# Side-chain replacements in a minibinder against adenylyl-sulfate kinase

The target is an adenylyl-sulfate kinase from Bacteroidota. All structures and binding effects here come from computation, and none is an experimental finding.

Target sequence: MSETGYRQIMEKRFGQKARVIWLTGLPCSGKTTLGAGLEKALLDQGFHVRLLDGDVTRRGLCSDLGFSAIDREENIRRVAEISKLFVESGIITINAFITPTERLRKLALNIIGSDNLVSVFVNAPVEVCEARDVKGMYRKARRGEISDFTGVSAPFEIPQNPDYEIETTSKAPEQNIAELLGFIVPKIKFEA

Starting design: MSDESRELWLEALDYVERRVRKQFRRLFARARANGGSIDALERAYKGFLAQLDISFEEVRARS

Backbone model:
């Protein structure tokens, strides 16, 4: 049975259209909080979804990878390949990764396919992200203890053509989750 | 979760696991060619299988 035929069967059985929902944004922009909230809300509505984030993947799938440019690219490549396989099996993934450059975004897009990828820019200004600094990583980067830290010593390129941009700094997390749900649910509902 | 949904998840995860095994074979070959750590890559593979086996029950229990 072809991958396309298998996917169509599994989507019908799950009652959903499988997609990769890719959240891009600065460190501390709220990607993981938003992704976890979205995952819970979709599960509560009966969707079949799995959150993938940078910390979780580095404890398993990418535990052999460091933080060099080459290793950061390989991280994205592996995550994109895994996400493609979940889509082929009828499962939705939410991916919460900085993904700082258009090159990395194109790499993910080429692997996953434009029909399968829903790109979301989690927009929080670097000043807000740095003030939050929930893990102390901006502080360490400013002290020179971390090299090539995105938003300090490494660039974050603003996504040029996201499918959706969500501004996260002027509303409660619950409102951000509800806004993103309103955009996502129509794209993943099964059309009999 | 219904028994039917659980079986469907297990089937989907089995599909993913089989395909991931093929991709790690390429990574192992690359590591051998370039002098990379086979042990580190094997730990990553096993770590991924454990993460893939994160049961819907564990996710449910946290929510």
């Amino acid at each position: 049975m072809s991958e396309t035929g298998y996917r169509q069967i599994m989507e019908k059985r799950f009652g959903q259209k499988a997609r990769v929902i890719w959240l891009t944004g600065l460190p501390c922009s709220g990607k993981t909080t938003l992704g976890a909230g979205l995952e819970k809300a979709l599960l509560d509505q009966g969707f079949h979804v799995r959150l993938l984030d940078g910390d979780v993947t580095r404890r398993g799938l990418c535990s052999d990878l460091g933080f060099s440019a080459i290793d950061r690219e390989e991280n994205i490549r592996r995550v994109a390949e895994i996400s493609k396989l979940f889509v082929e099996s009828g499962i939705i993934t939410i991916n919460a990764f900085i993904t700082p450059t258009e090159r990395l975004r194109k790499l993910a897009l080429n692997i996953i396919g434009s029909d399968n990828l829903v790109s979301v820019f989690v927009n929080a200004p670097v000043e807000v992200c740095e003030a939050r600094d929930v893990k102390g990583m901006y502080r360490k980067a400013r002290r020179g203890e971390i090299s090539d830290f995105t938003g300090v010593s490494a660039p974050f390129e603003i996504p040029q053509n996201p499918d959706y941009e969500i501004e996260t700094t002027s509303k409660a997390p619950e409102q951000n989750i509800a806004e993103l749900l309103g955009f996502i649910v129509p794209k993943i509902k099964f059309e009999a | 979760m219904s028994d039917e949904s659980r079986e469907l998840w297990l089937e989907a995860l089995d599909y993913v696991e089989r395909r991931v095994r093929k991709q790690f074979r390429r990574l192992f070959a690359r590591a051998r060619a370039n002098g990379g750590s086979i042990d580190a890559l094997e730990r990553a593979y096993k770590g991924f299988l454990a993460q893939l086996d994160i049961s819907f029950e564990e996710v449910r229990a946290r929510s």

The 63-residue binder lays two helices against the target. On the first, L8, W9 and A12 meet a patch that includes target M10, F14, H48 and I91, while L13 and V16 lie against target F86. Binder E11, Y15 and R19 make polar contacts with target R13, E88 and E3, respectively. On the second helix, F48 and Q51 sit by the target loop around L61.

Each variant is made from the best design so far, called the baseline, and compared with it.

## R43V and I54V

Problem: Is predicted binding preserved, improved or reduced following R43V and I54V?

Solution: Preserved, and the baseline stays. Binder position 43 only grazes target S63 as either arginine or valine. I54 has no consistent contact, and V54 just brushes target R50. Both second-helix positions are peripheral in this pose, which probably explains the tolerance.

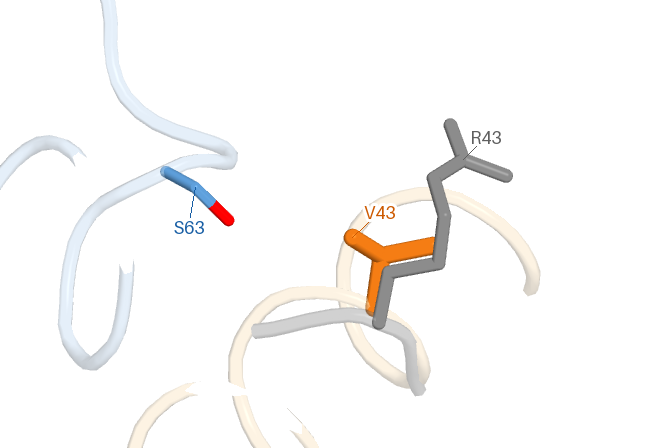
R43V near target S63, with the old side chain gray, the new one orange and target residues blue. Only one of the repeated predictions is pictured each time, with dashes for its possible hydrogen bonds; the discussion ignores those that don't recur across predictions.

## Q23L and Q51P

Problem: Would the Q23L, Q51P variant be expected to bind better or worse than the baseline?

Solution: Worse, with no reliable pose. Binder Q23 hydrogen-bonds to target E81, and binder Q51 to the backbone of target V56 and L61. Neither new side chain can make those bonds, and proline also disrupts helices. Either replacement could be responsible.

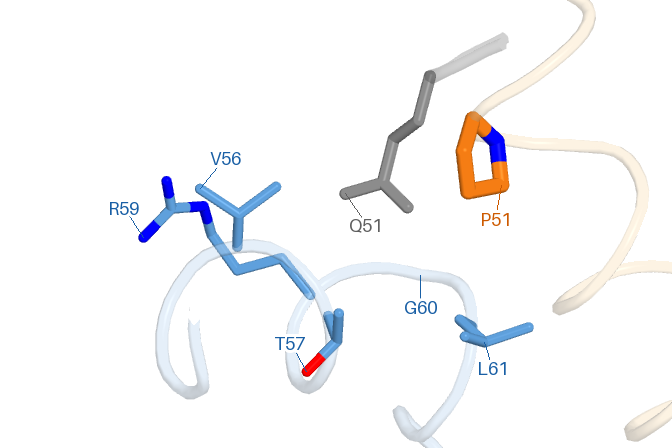
Q51P with target V56, T57, R59, G60 and L61.

## A12Y

Problem: What is the net effect of A12Y on predicted binding?

Solution: A large loss, and the binder can no longer be placed with confidence. Its A12 nestles against target F14 and I91. A tyrosine ring probably needs far more room than this spot offers.

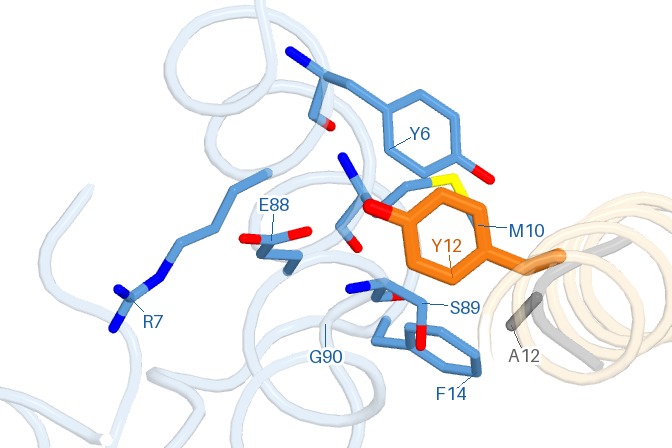
A12Y laid onto the earlier pose, near target Y6, M10, F14 and S89.

## V59L and S63A

Problem: Do V59L and S63A preserve, improve or reduce modelled binding?

Solution: They reduce it, leaving the pose uncertain. Binder V59, late in the second helix, only skims target R50, and the binder's terminal S63 has no lasting contact. These sparse contacts do not explain the loss.

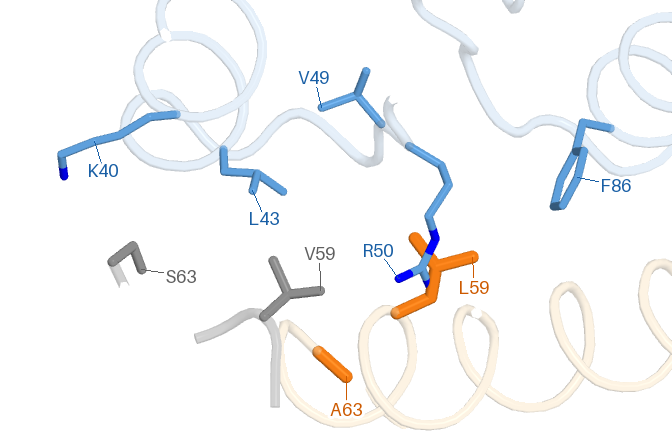
V59L and S63A laid onto the earlier pose, with target L43, V49, R50 and F86.

## R19F and L27Q

Problem: Is the R19F, L27Q variant predicted to bind better or worse than the baseline?

Solution: Far worse, with no dependable pose. Binder R19 forms a salt bridge with target E3 and rests on target L85, while binder L27 leans on target R78. Phenylalanine cannot pair with an acid, a plausible cost, although the two replacements are not separated here.

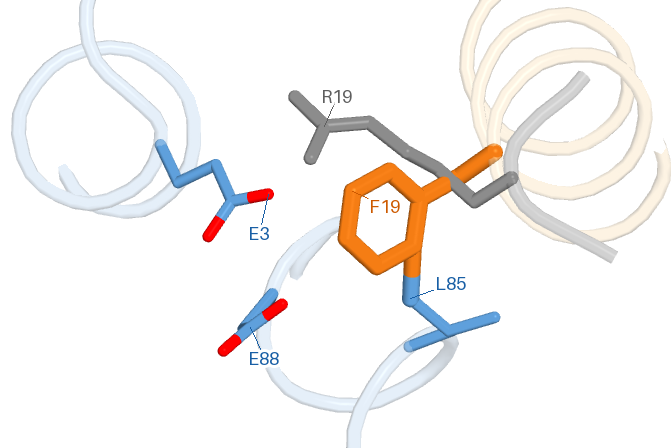
R19F with target E3, L85 and E88.

## A12I and V16E

Problem: What net change in computed binding follows A12I and V16E?

Solution: A large loss, with no convincing placement. Isoleucine adds branched bulk where binder A12 meets target F14 and I91. Glutamate puts a charge where binder V16 covers the hydrophobic target residues L85 and F86. Crowding, charge burial or both could be at work.

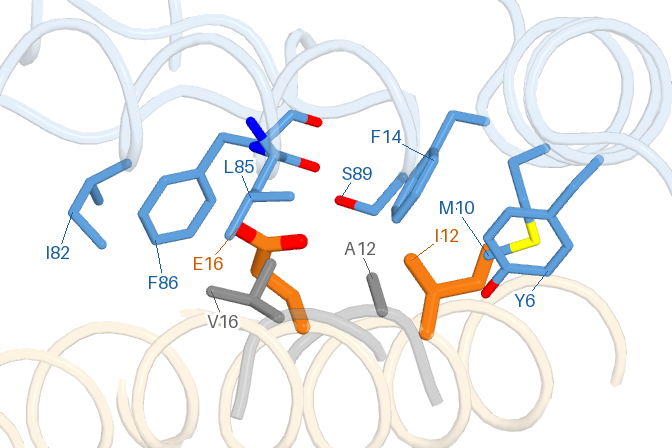
A12I and V16E laid onto the earlier pose, with target F14, L85 and F86.

## A12N and R60G

Problem: Is predicted binding preserved, improved or reduced following A12N and R60G?

Solution: Sharply reduced, and the pose is unresolved. Asparagine brings a larger, polar group to the nonpolar spot by target F14 and I91. Binder R60 has no regular target contact, but glycine could loosen its helix, so neither replacement can take the blame alone.

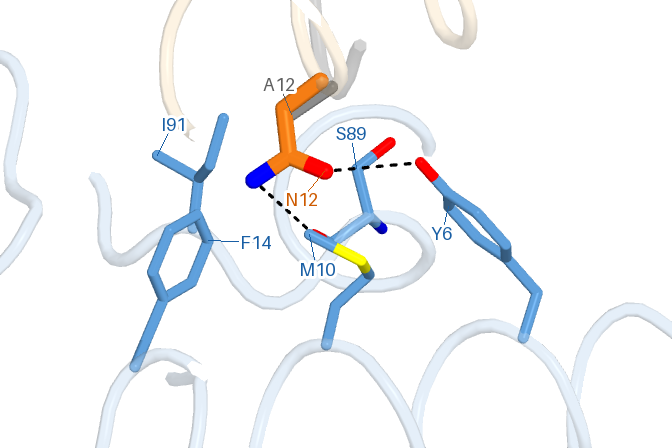
A12N with target Y6, M10, F14, S89 and I91.

## A12L

Problem: Would the A12L variant be expected to bind better or worse than the baseline?

Solution: Far worse, again without a trustworthy pose. Leucine is nonpolar and favors helices, so its chemistry should suit target F14 and I91. Taken with A12Y, this points to size as the constraint at binder position 12.

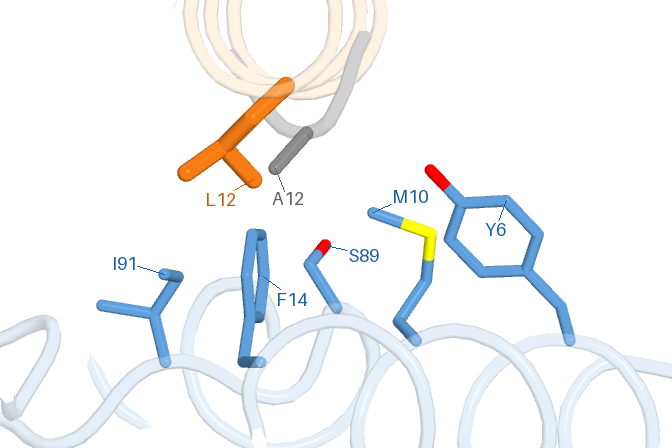
A12L with target Y6, M10, F14, S89 and I91.

## Y15P

Problem: What is the net effect of Y15P on modelled binding?

Solution: A large loss, with no settled pose. Binder Y15 lies against target Y6, E88 and S89 and hydrogen-bonds to E88. Proline removes the ring and hydroxyl, and lacks the backbone hydrogen a helix needs. It may therefore distort the helix carrying much of the interface.

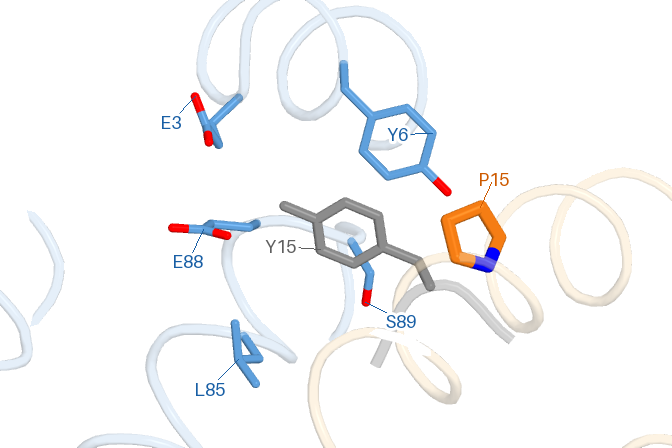
Y15P laid onto the earlier pose, with target Y6, E88 and S89.

## R60L

Problem: Does R60L preserve, improve or reduce predicted binding?

Solution: It improves it, and this variant becomes the baseline. Neither arginine nor leucine at binder position 60, near the end of the second helix, stays in contact with the target. Elsewhere, binder R30 no longer sits close to the like-charged target R77. That may ease repulsion, but the contacts offer no direct explanation.

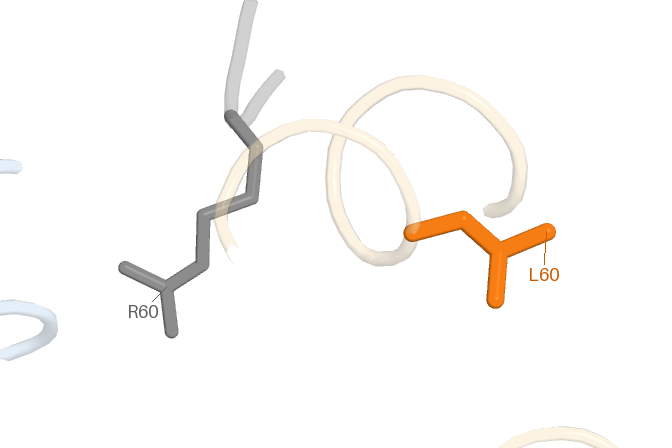
R60L with the old binder laid onto the new pose and no target residue close enough to draw.

## E11Q and F24L

Problem: Is the E11Q, F24L variant expected to bind better or worse than the baseline?

Solution: Far worse. Binder E11 forms a salt bridge with target R13 and rests against target M10, whereas neutral Q11 only brushes them. Binder F24 touches target L61, but the smaller L24 has no persistent contact. Losing the charge pair is a plausible cause, though it is not tested alone.

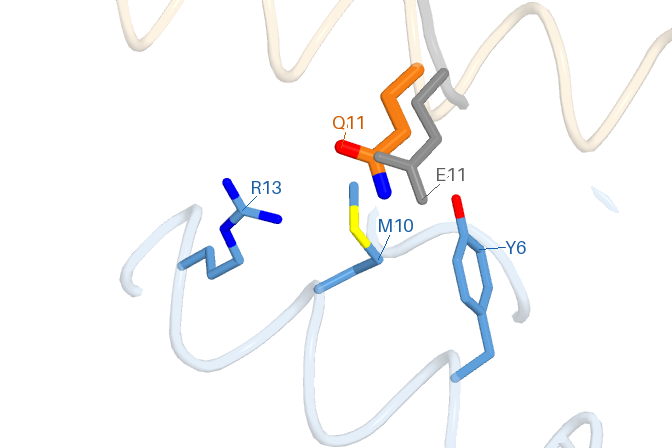
E11Q with target Y6, M10 and R13.

## W9F

Problem: What net change in computed binding follows W9F?

Solution: A large loss. Binder W9 lies against target H48 and I91 and hydrogen-bonds to H48. F9 keeps I91 and meets target R50, but gives up H48. Phenylalanine is smaller and lacks the indole NH, suggesting that this site wants more than just an aromatic ring.

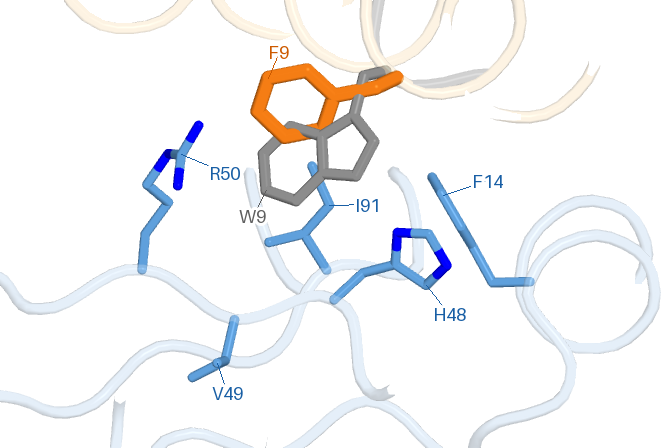
W9F with target F14, H48, V49, R50 and I91.

## F24Y and L27Q

Problem: Is predicted binding preserved, improved or reduced following F24Y and L27Q?

Solution: Greatly improved, and both replacements join R60L in the baseline. Binder position 24 trades its contact with target L61 for a light touch on target R77. L27, by now only grazing target E74, R77 and R78, becomes a glutamine with no regular contact. Elsewhere, binder W9 gains target V49, and binder R19 adds a salt bridge to target E88.

More polar side chains may suit this charged edge, or let the helices settle differently, but neither replacement is isolated. L27Q is evidently tolerable here, which casts suspicion on R19F in the earlier pair.

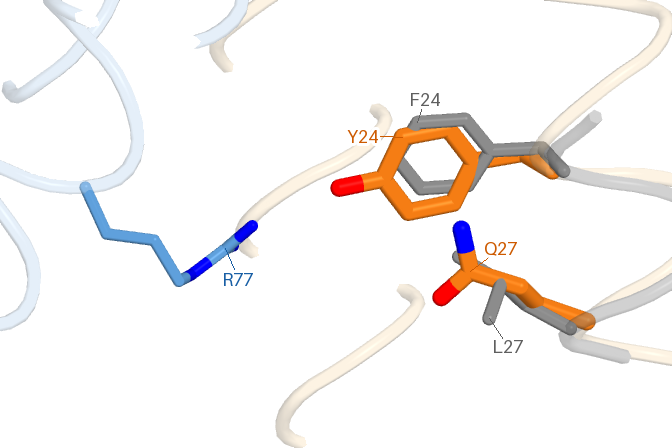
F24Y and L27Q near target R77, with the old binder laid onto the new pose.

## A40L

Problem: Would the A40L variant be predicted to bind better or worse than the baseline?

Solution: About the same, so it is not kept. Binder A40 now has no stable contact, while L40 reaches target E74 and binder A44 gains target R78. Leucine cannot complement either charge, which may be why the extra contact brings no benefit.

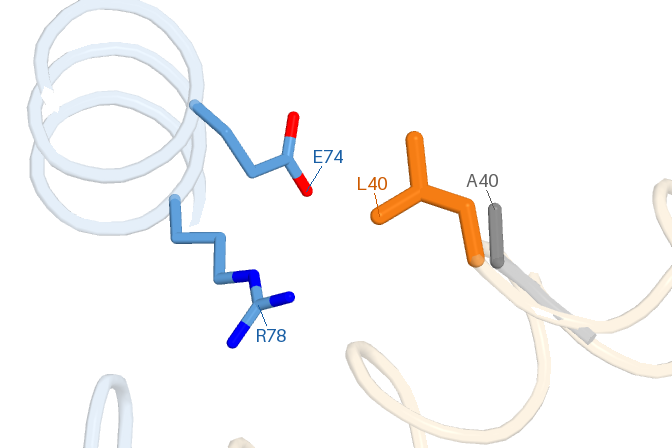
A40L with target E74 and R78.

## Y15N

Problem: What is the net effect of Y15N on modelled binding?

Solution: Essentially none, and the baseline keeps Y15. Asparagine retains contact with target Y6 and exchanges the hydrogen bond to target E88 for one to target S89. The ring thus seems dispensable, supporting the idea that proline harms the backbone here.

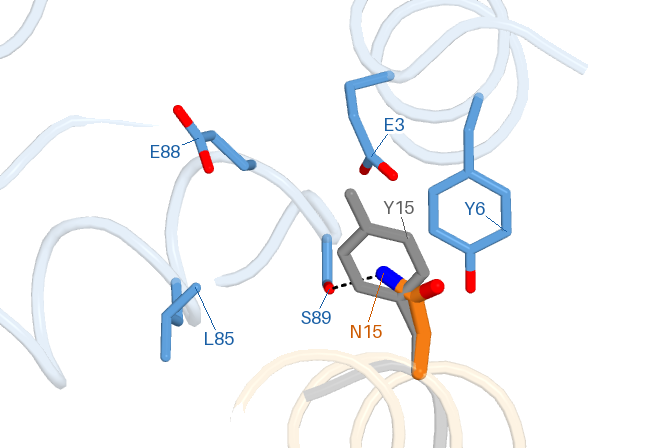
Y15N with target Y6, E88 and S89.

## V20A and F48S

Problem: Do V20A and F48S preserve, improve or reduce computed binding?

Solution: They reduce it greatly. Binder position 20 only skims target L85 before and after. Binder F48, however, spans target L61, R78, E81 and I82, whereas the small, polar S48 merely grazes L61. The lost ring is the likelier cause, though V20A may contribute.

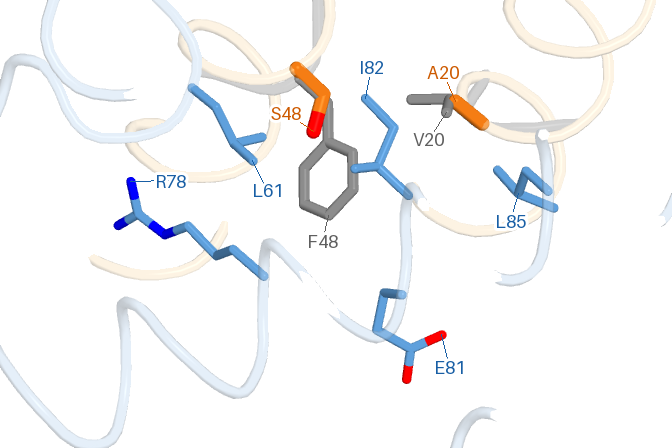
F48S and V20A with target L61, R78, E81, I82 and L85.

## A12M and E58A

Problem: Is the A12M, E58A variant expected to bind better or worse than the baseline?

Solution: Far worse. Binder M12 keeps target I91 and reaches target F86 and S89, but leaves target F14, while binder Y15 loses target E88. A58 still touches target R50 but cannot form the salt bridge that E58 makes. Both crowding and the lost charge pair may matter.

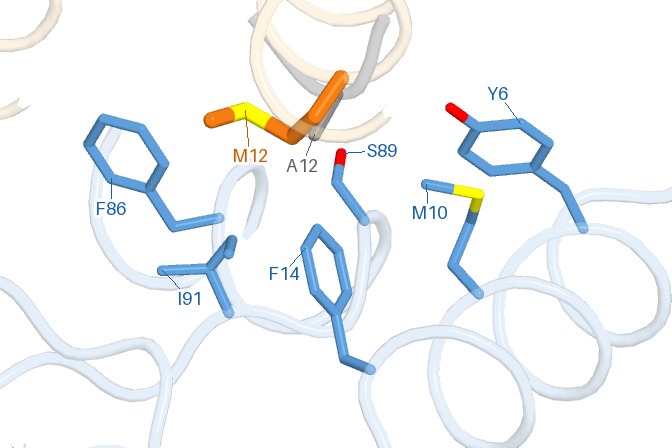
A12M with target F14, F86, S89 and I91.

## The final design

The best design carries F24Y, L27Q and R60L. It has a confidently modelled interface and is predicted to bind far better than the start.

Final design: MSDESRELWLEALDYVERRVRKQYRRQFARARANGGSIDALERAYKGFLAQLDISFEEVLARS

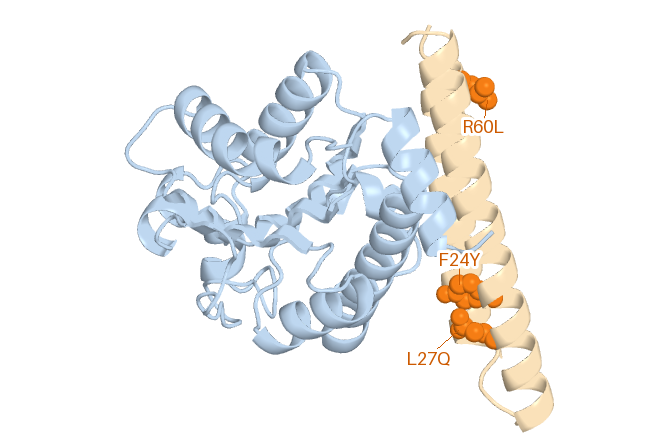
The final complex, with the target pale blue, the binder pale orange and side chains that differ from the start as orange spheres.

## What this target wants

The predictions favor a close-fitting first helix, with tryptophan at binder position 9 against target H48 and alanine at 12 against target F14 and I91. Every variant with a larger residue at 12 fares far worse. Nonpolar L8, L13 and V16 continue this face, while position 15 accepts either tyrosine or asparagine as a hydrogen-bonding partner.

Paired replacements suggest, less firmly, keeping a large hydrophobic side chain at binder position 48 over target L61 and I82, and glutamine at 51 for the L61 backbone. They also support complementary charges: binder E11 with target R13, binder R19 with target E3 and E88, and binder E58 with target R50.

Away from the main contacts, the predictions favor Y24 with Q27, and L60, although none grips the target directly. They argue against bulk at 12, phenylalanine at 9, proline within the helices and, tentatively, a charge at 16.